How can a small protein grip a surface where a few hydrophobic side chains lie among many polar and charged ones? It has to cover the former while giving the latter partners in exchange for the water they lose. That is the problem at this site on a flavodoxin from Pseudomonadota, faced here by an 89-residue minibinder. All structures and changes in binding described below come from computation, not measurement.

Target sequence: MSTAIILGTARNGGNTHQLALRVAQHIAPAGSARLFDLADYDIDAYDYKHHNSDDDFLPLMDEIIGYDHIVLASPIYWYSPSSVMKVFLDRWSDLLTIEKEMGRRLRQKSGAVISTGANAELTPCFEDIFRLTYEYLGMSYKGMLYCACDEEIQLDLHHSAIDQFTRNFHADGTTGRVLLAADCV

Starting binder: MKIGKKITVFLPPKKKNSKKPPKTISIGLQPKISEDGSKPYPSKFLFDTNGDGKIDLIKDNSSEEDKNLITDEDIEEAKKEYQEELKKR

A model of the two together, with the target as the first chain:
């Protein structure tokens, strides 16, 4: 099983970035995981006339559509995705209009969310943005990994949550156990 | 339980005719997970934040009791592996 993690953050090496890398490391012994940083792609805001259809959005989607699991990783800014992640999500409208064939390929995929923030308790609005978007495209929503942290994340404190979250990206529960034992070499 | 070191280099996809370098290339450095997988191990992440081949940011996300498990020698080894991965591109 293969997983694409798409990171949208305003801060290089920040808490969400570190969490996404740890999730990728945790998957990699048992499966394949790849991190895509939206900051590396020139993706313009949605345009009703599609004047930006030759930017990096479609090449990026063409790469990630080859994965079984799509994970969007964003910090919580004002109850919402980061601006870079929101621009990316807005561009998913192209998959319903000018690129419908690629949009239909999402239907068999799973979607999930990774996030960090300072608050121990969340309102549901942040997760609902992603869940409803995934479900509208026909994808299977697999949940959100949220790690509360003040300034710097301490990843070892979240080991159990990370482990539980990544079990959703294994073929089944038995392969998850086998992969931990066999692929740690 | 024996604790080793594992180095993982996260390179972005190489884009043909890209107009700008990757903004962030990252290297994960962590102790190897114990054979039974029961103990989380501390990690450091090393970043080349402008893609110039030089590590310019290190994030230590270990607890205070574990912060010394990854040494300067481990970091230098990770930098060498990063250079080897860059040569393959």

The binder's strands lay F10, F45 and F47 against the target helix bearing H17, Q18, L21, R22 and Q25, while its loops reach the regions around target D40 and L155. Each variant is made from the parent, the best design so far, and every replacement is in the binder.

Problem: What does V9->I do in the first strand?

Solution: Predicted binding is unchanged. Neither valine nor the slightly larger isoleucine keeps contact with the target, so the starting design remains the parent.

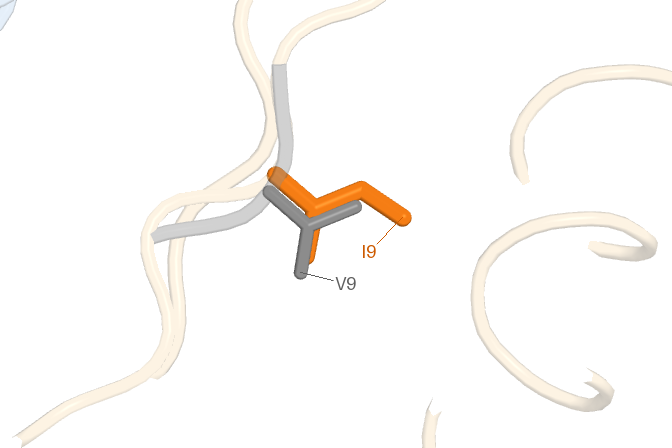
V9->I, with the old side chain gray and the new one orange; target residues, blue in other close-ups, are too distant to appear. Only one of the repeated predictions is pictured each time, with dashes for its possible hydrogen bonds; only those that persist from model to model count as bonds in the text.

Problem: How does K23->L/Q30->F, in a loop and the second strand, fare?

Solution: It scores level with the parent and is set aside. Leucine gives up packing against target A39 but keeps the backbone hydrogen bond to target D40, which binder T24 now also bonds. Phenylalanine rests against target Q25, which glutamine only grazed. These shifts may be minor or may cancel.

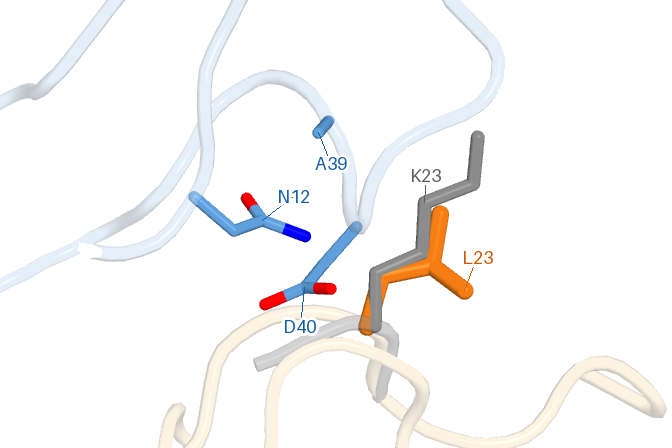
K23->L with target N12, A39 and D40.

Problem: What follows from the loop replacement P12->A?

Solution: The predicted effect is neutral, and the parent stays. Proline only brushes target R34 and D40. Alanine settles against D40 and binder T24 gains a backbone bond to it, while binder P40 leaves target H159.

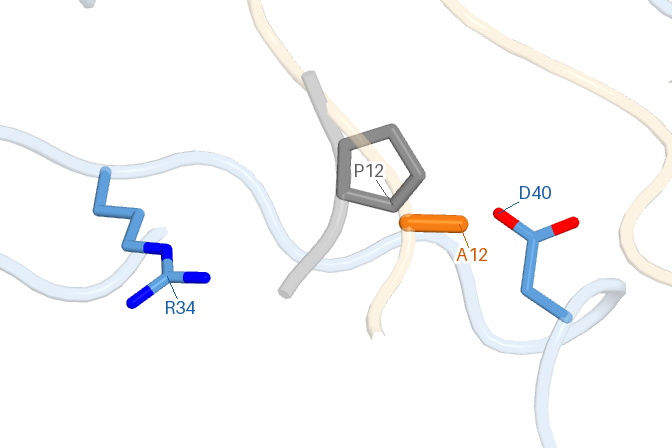
P12->A with target R34 and D40.

Problem: What does a large aromatic group do in K23->W?

Solution: The variant matches the parent in silico and is not kept. Both the packing against target A39 and the backbone bond to target D40 disappear, suggesting that these contacts contribute little.

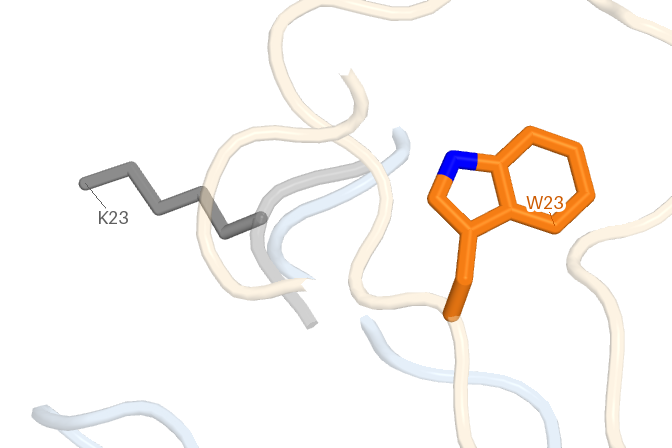
K23->W, with the old binder superimposed on the new pose and no target residue near enough to draw.

Problem: Does L57->T, in the fourth strand, alter the prediction?

Solution: Predicted binding is about the same, so the parent stands. Leucine only skims target N12 and G13, and the shorter threonine makes no lasting contact.

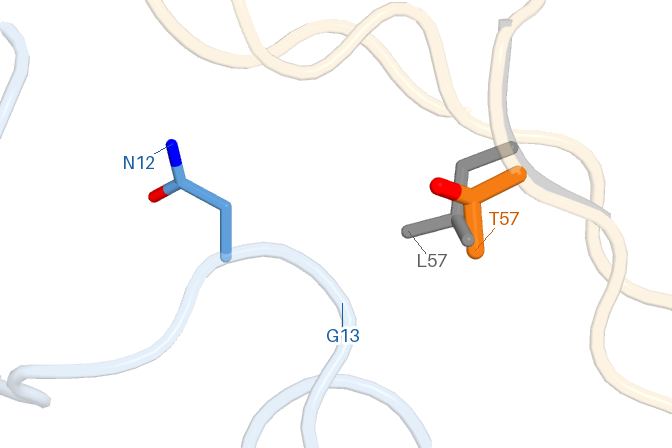
L57->T with target N12 and G13.

Problem: What about a charge at that position, L57->D?

Solution: The modelled interface holds steady, and leucine is retained. Aspartate also stays clear of the target, so this position appears peripheral.

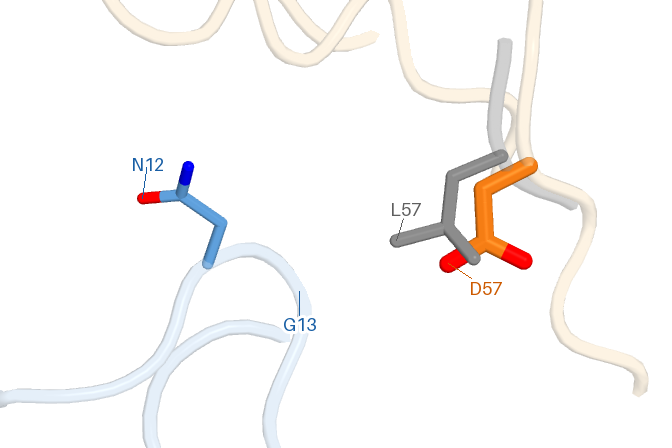
L57->D with target N12 and G13.

Problem: What happens with G28->I in the second strand?

Solution: The variant far outperforms the parent in silico and becomes the new parent. Glycine, lacking a side chain, hardly reaches target Q25, whereas isoleucine packs against both L21 and Q25. Its branched hydrocarbon probably fills a gap over the helix and shields the target leucine from water. Other contacts follow: binder F10 meets target L35, binder T24 packs against target N12, and binder S26 hydrogen-bonds to target H17.

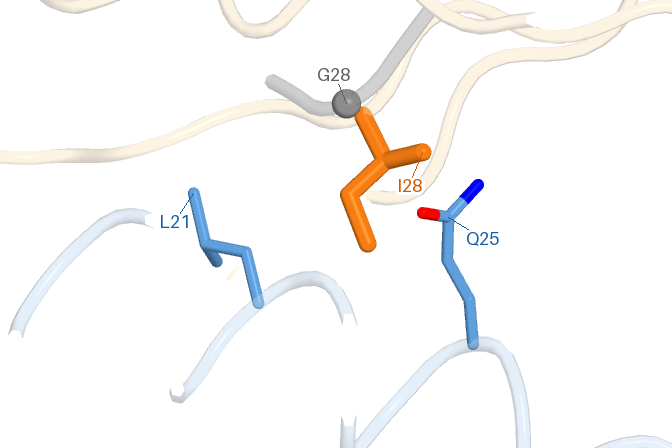
G28->I with target L21 and Q25.

Problem: How does exchanging an amide for an acid, Q30->E, turn out?

Solution: The predicted effect is negative, and glutamine stays. Where glutamine only grazed target Q25, glutamate hydrogen-bonds to it and forms a salt bridge with target R22. However, binder Y41 loses its backbone bond to that arginine and its contact with target H159, and binder S26 stops packing against target H17. The new salt bridge may come at the expense of more useful contacts.

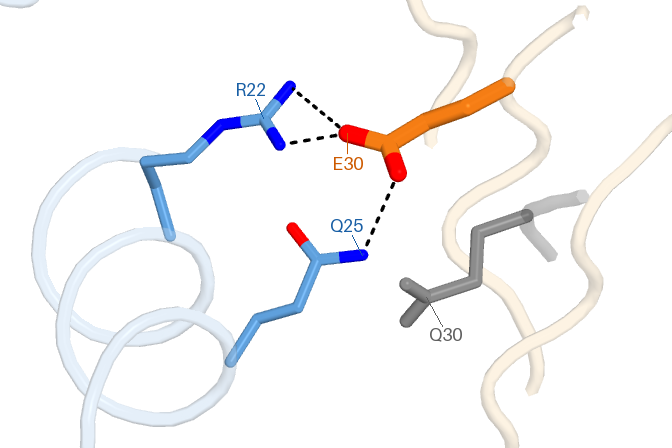
Q30->E with target R22 and Q25.

Problem: What is the effect of S26->D/L57->H, in the second and fourth strands?

Solution: It scores far below the parent and is dropped. Aspartate keeps serine's hydrogen bond to target H17 and contact with L21, but no longer packs against H17; the new histidine stays off the target. Binder F10, K23 and T24 lose packing against target L35, A39 and N12, respectively. Since position 57 tolerated earlier replacements, a charge beside hydrophobic L21 is a plausible cause, though it is not tested alone.

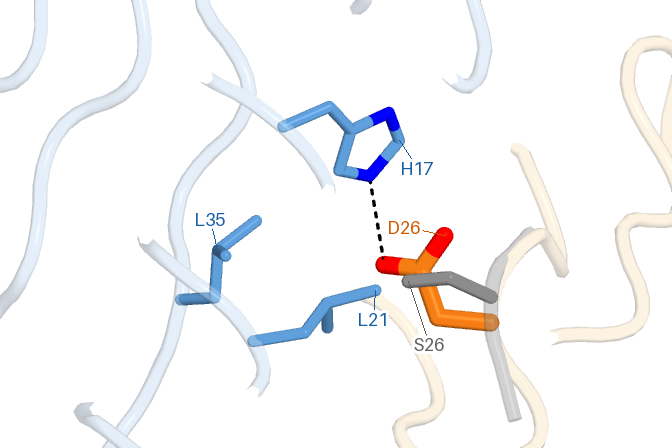
S26->D with target H17, L21 and L35.

Problem: What do the loop replacements P22->K/Y41->A bring?

Solution: The modelled interface deteriorates sharply, so neither is kept. Position 22 hardly touches the target as either proline or lysine. Binder Y41 lies against target R22, Q25, H26 and H159 and bonds to R22 through its backbone, and alanine retains none of this. Losing the broad ring probably matters, although removing proline may also loosen its loop.

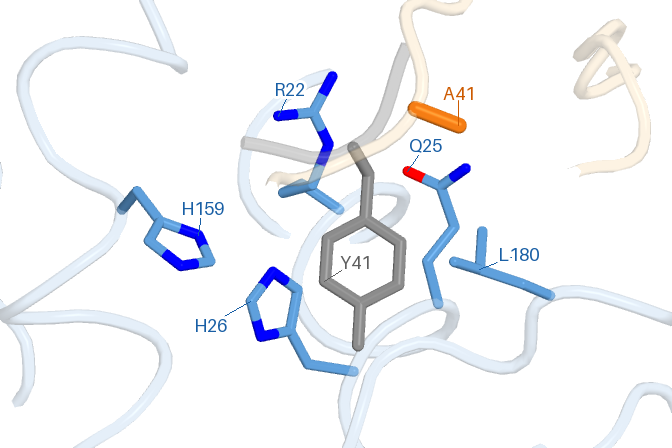
Binder Y41->A with target R22, Q25, H26 and H159.

Problem: How does Q30->Y/N61->L compare with the parent?

Solution: Predicted binding is greatly reduced, and the pair is discarded. In the parent, Q30 only grazes the target, while loop residue N61 hydrogen-bonds to target Q18, makes a backbone bond with R22 and touches L155. The variant cannot be placed reliably, so its contacts are unknown. One possible cause is that leucine's side chain cannot form hydrogen bonds.

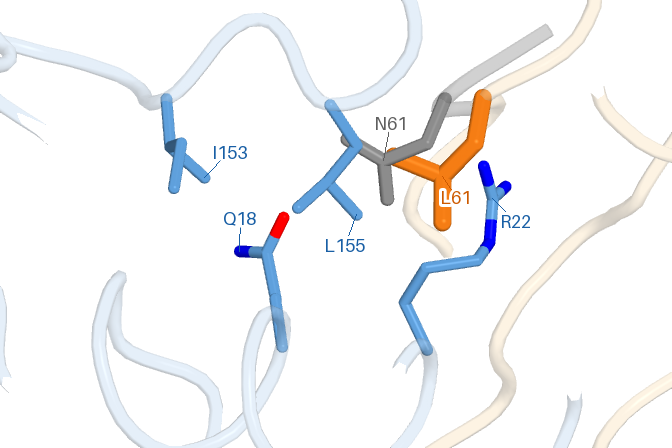
N61->L with target Q18, R22, I153 and L155.

Problem: And with a third-strand partner, as in S43->Q/N61->L?

Solution: This variant underperforms heavily in silico and is also discarded. Binder S43 had hydrogen-bonded to target R22, but again no trustworthy pose shows what takes its place. The shared leucine is the natural suspect in both variants, though neither isolates it.

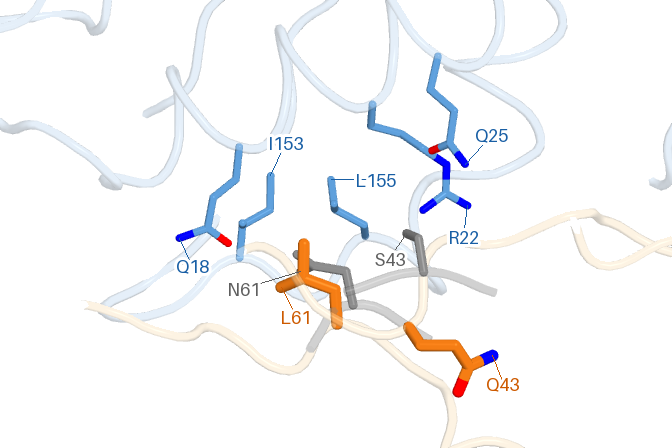
S43->Q/N61->L with target Q18, R22, Q25, I153 and L155.

Problem: What comes of introducing two leucines, K23->L/I28->L?

Solution: The predicted effect is strongly negative, and the parent stands. Binder L23 preserves the contacts with target A39 and D40, but L28 loses isoleucine's hold on target L21 and Q25. Binder F10 leaves target L35 and binder S26 leaves target H17, although binder F47 gains target Q18. Given the earlier tolerance at position 23, the likelier explanation is shape at 28: leucine branches farther from the backbone than isoleucine and may fit less well.

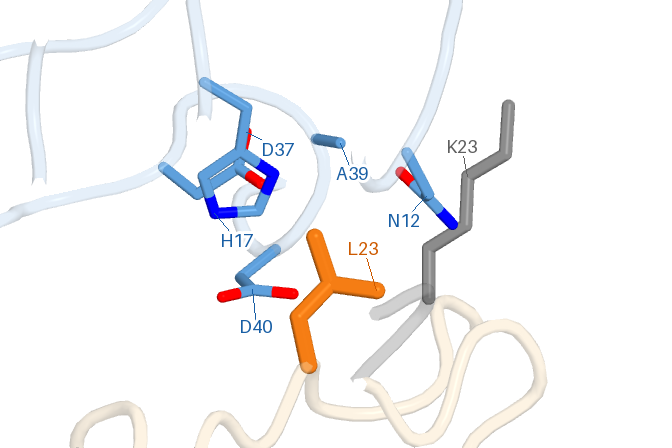
K23->L with target N12, H17, D37, A39 and D40, the old binder superimposed on the new pose.

Problem: How does V9->I behave in the present parent?

Solution: Predicted binding is unchanged, and valine stays. Neither residue engages the target. Elsewhere, binder T24 trades packing against target N12 for bonds to D37 and D40, binder K20 loses its salt bridge to target D42, and binder K23 leaves target A39, with no evident net effect.

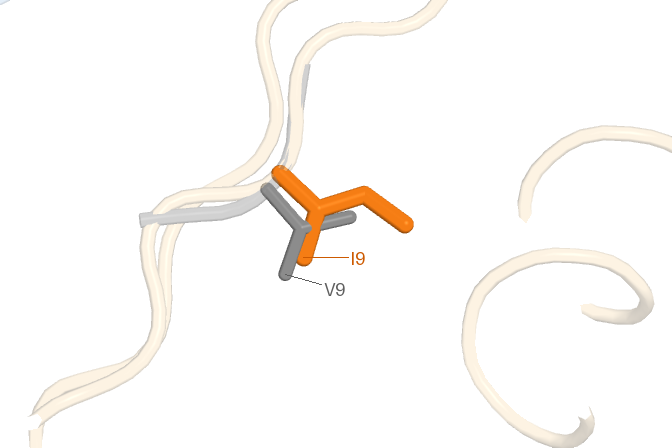
V9->I, with no target residue close enough to show.

Problem: What does the loop replacement P40->N do?

Solution: It scores below the parent and is not adopted. Proline rests against target D156, whereas asparagine meets H159 instead. Binder F10, K23 and T24 also lose packing. Proline's rigid ring may help position the binder, but the local contacts do not explain those distant losses.

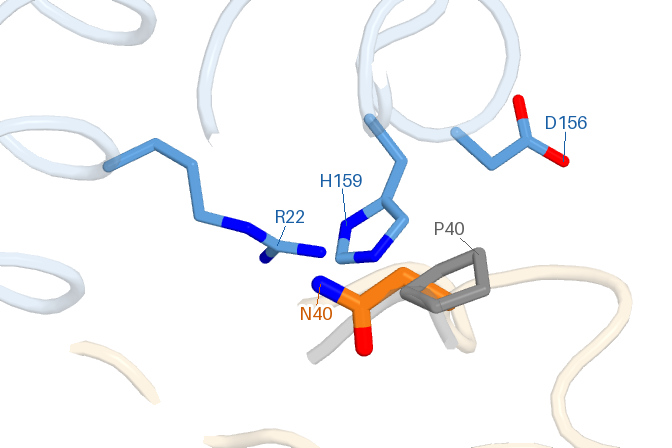
P40->N with target R22, D156 and H159.

Problem: What results from T24->S/N61->Q, in two separate loops?

Solution: The modelled interface improves, and this variant becomes the parent. Threonine had contacted target N12 and H17; serine instead packs against target D37 and hydrogen-bonds to D40. Glutamine, one carbon longer than asparagine, keeps the contacts with target Q18 and L155, gives up the backbone bond with R22, and hydrogen-bonds to the backbone of target I153 and L155. These gains apparently outweigh the loss of contacts from binder S26 to target H17 and binder S43 to target R22. Neither replacement can be credited alone.

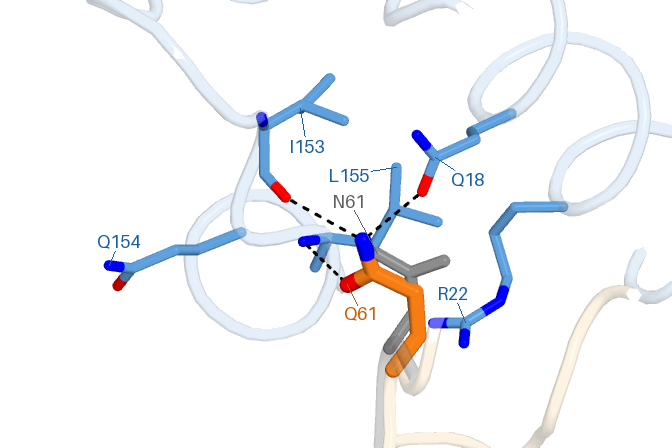
N61->Q with target Q18, R22, I153, Q154 and L155.

The best design overall carries T24->S/G28->I/N61->Q. It far outperforms the starting binder in silico, and its interface is modelled with confidence.

Final binder: MKIGKKITVFLPPKKKNSKKPPKSISIILQPKISEDGSKPYPSKFLFDTNGDGKIDLIKDQSSEEDKNLITDEDIEEAKKEYQEELKKR

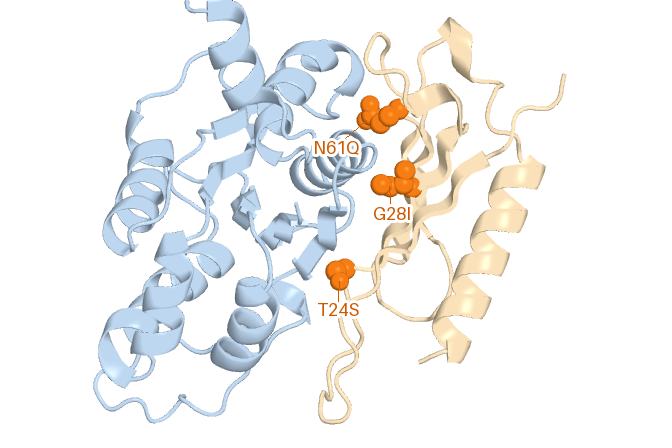
The final complex, with the target pale blue, the binder pale orange and the side chains from T24->S/G28->I/N61->Q as orange spheres.

The predictions favor a closely fitted hydrophobic cover over target L21 and Q25. Isoleucine at binder position 28 is the clearest gain, working beside F10, F45 and F47, which contact the same helix but were never varied. Around this core, the favored binder keeps an aromatic residue at 41, proline at 40 and a small neutral residue at 26. It pairs serine at 24, bonding to target D40, with glutamine at 61, bonding to target Q18 and the backbone near L155. Binder positions 9, 12, 23 and 57 tolerate the single replacements tried.

The predictions disfavor glutamate at binder position 30, despite its salt bridge, and asparagine at 40. On the weaker evidence of paired replacements, they also argue against aspartate at 26, alanine at 41, and leucine at either 28 or 61.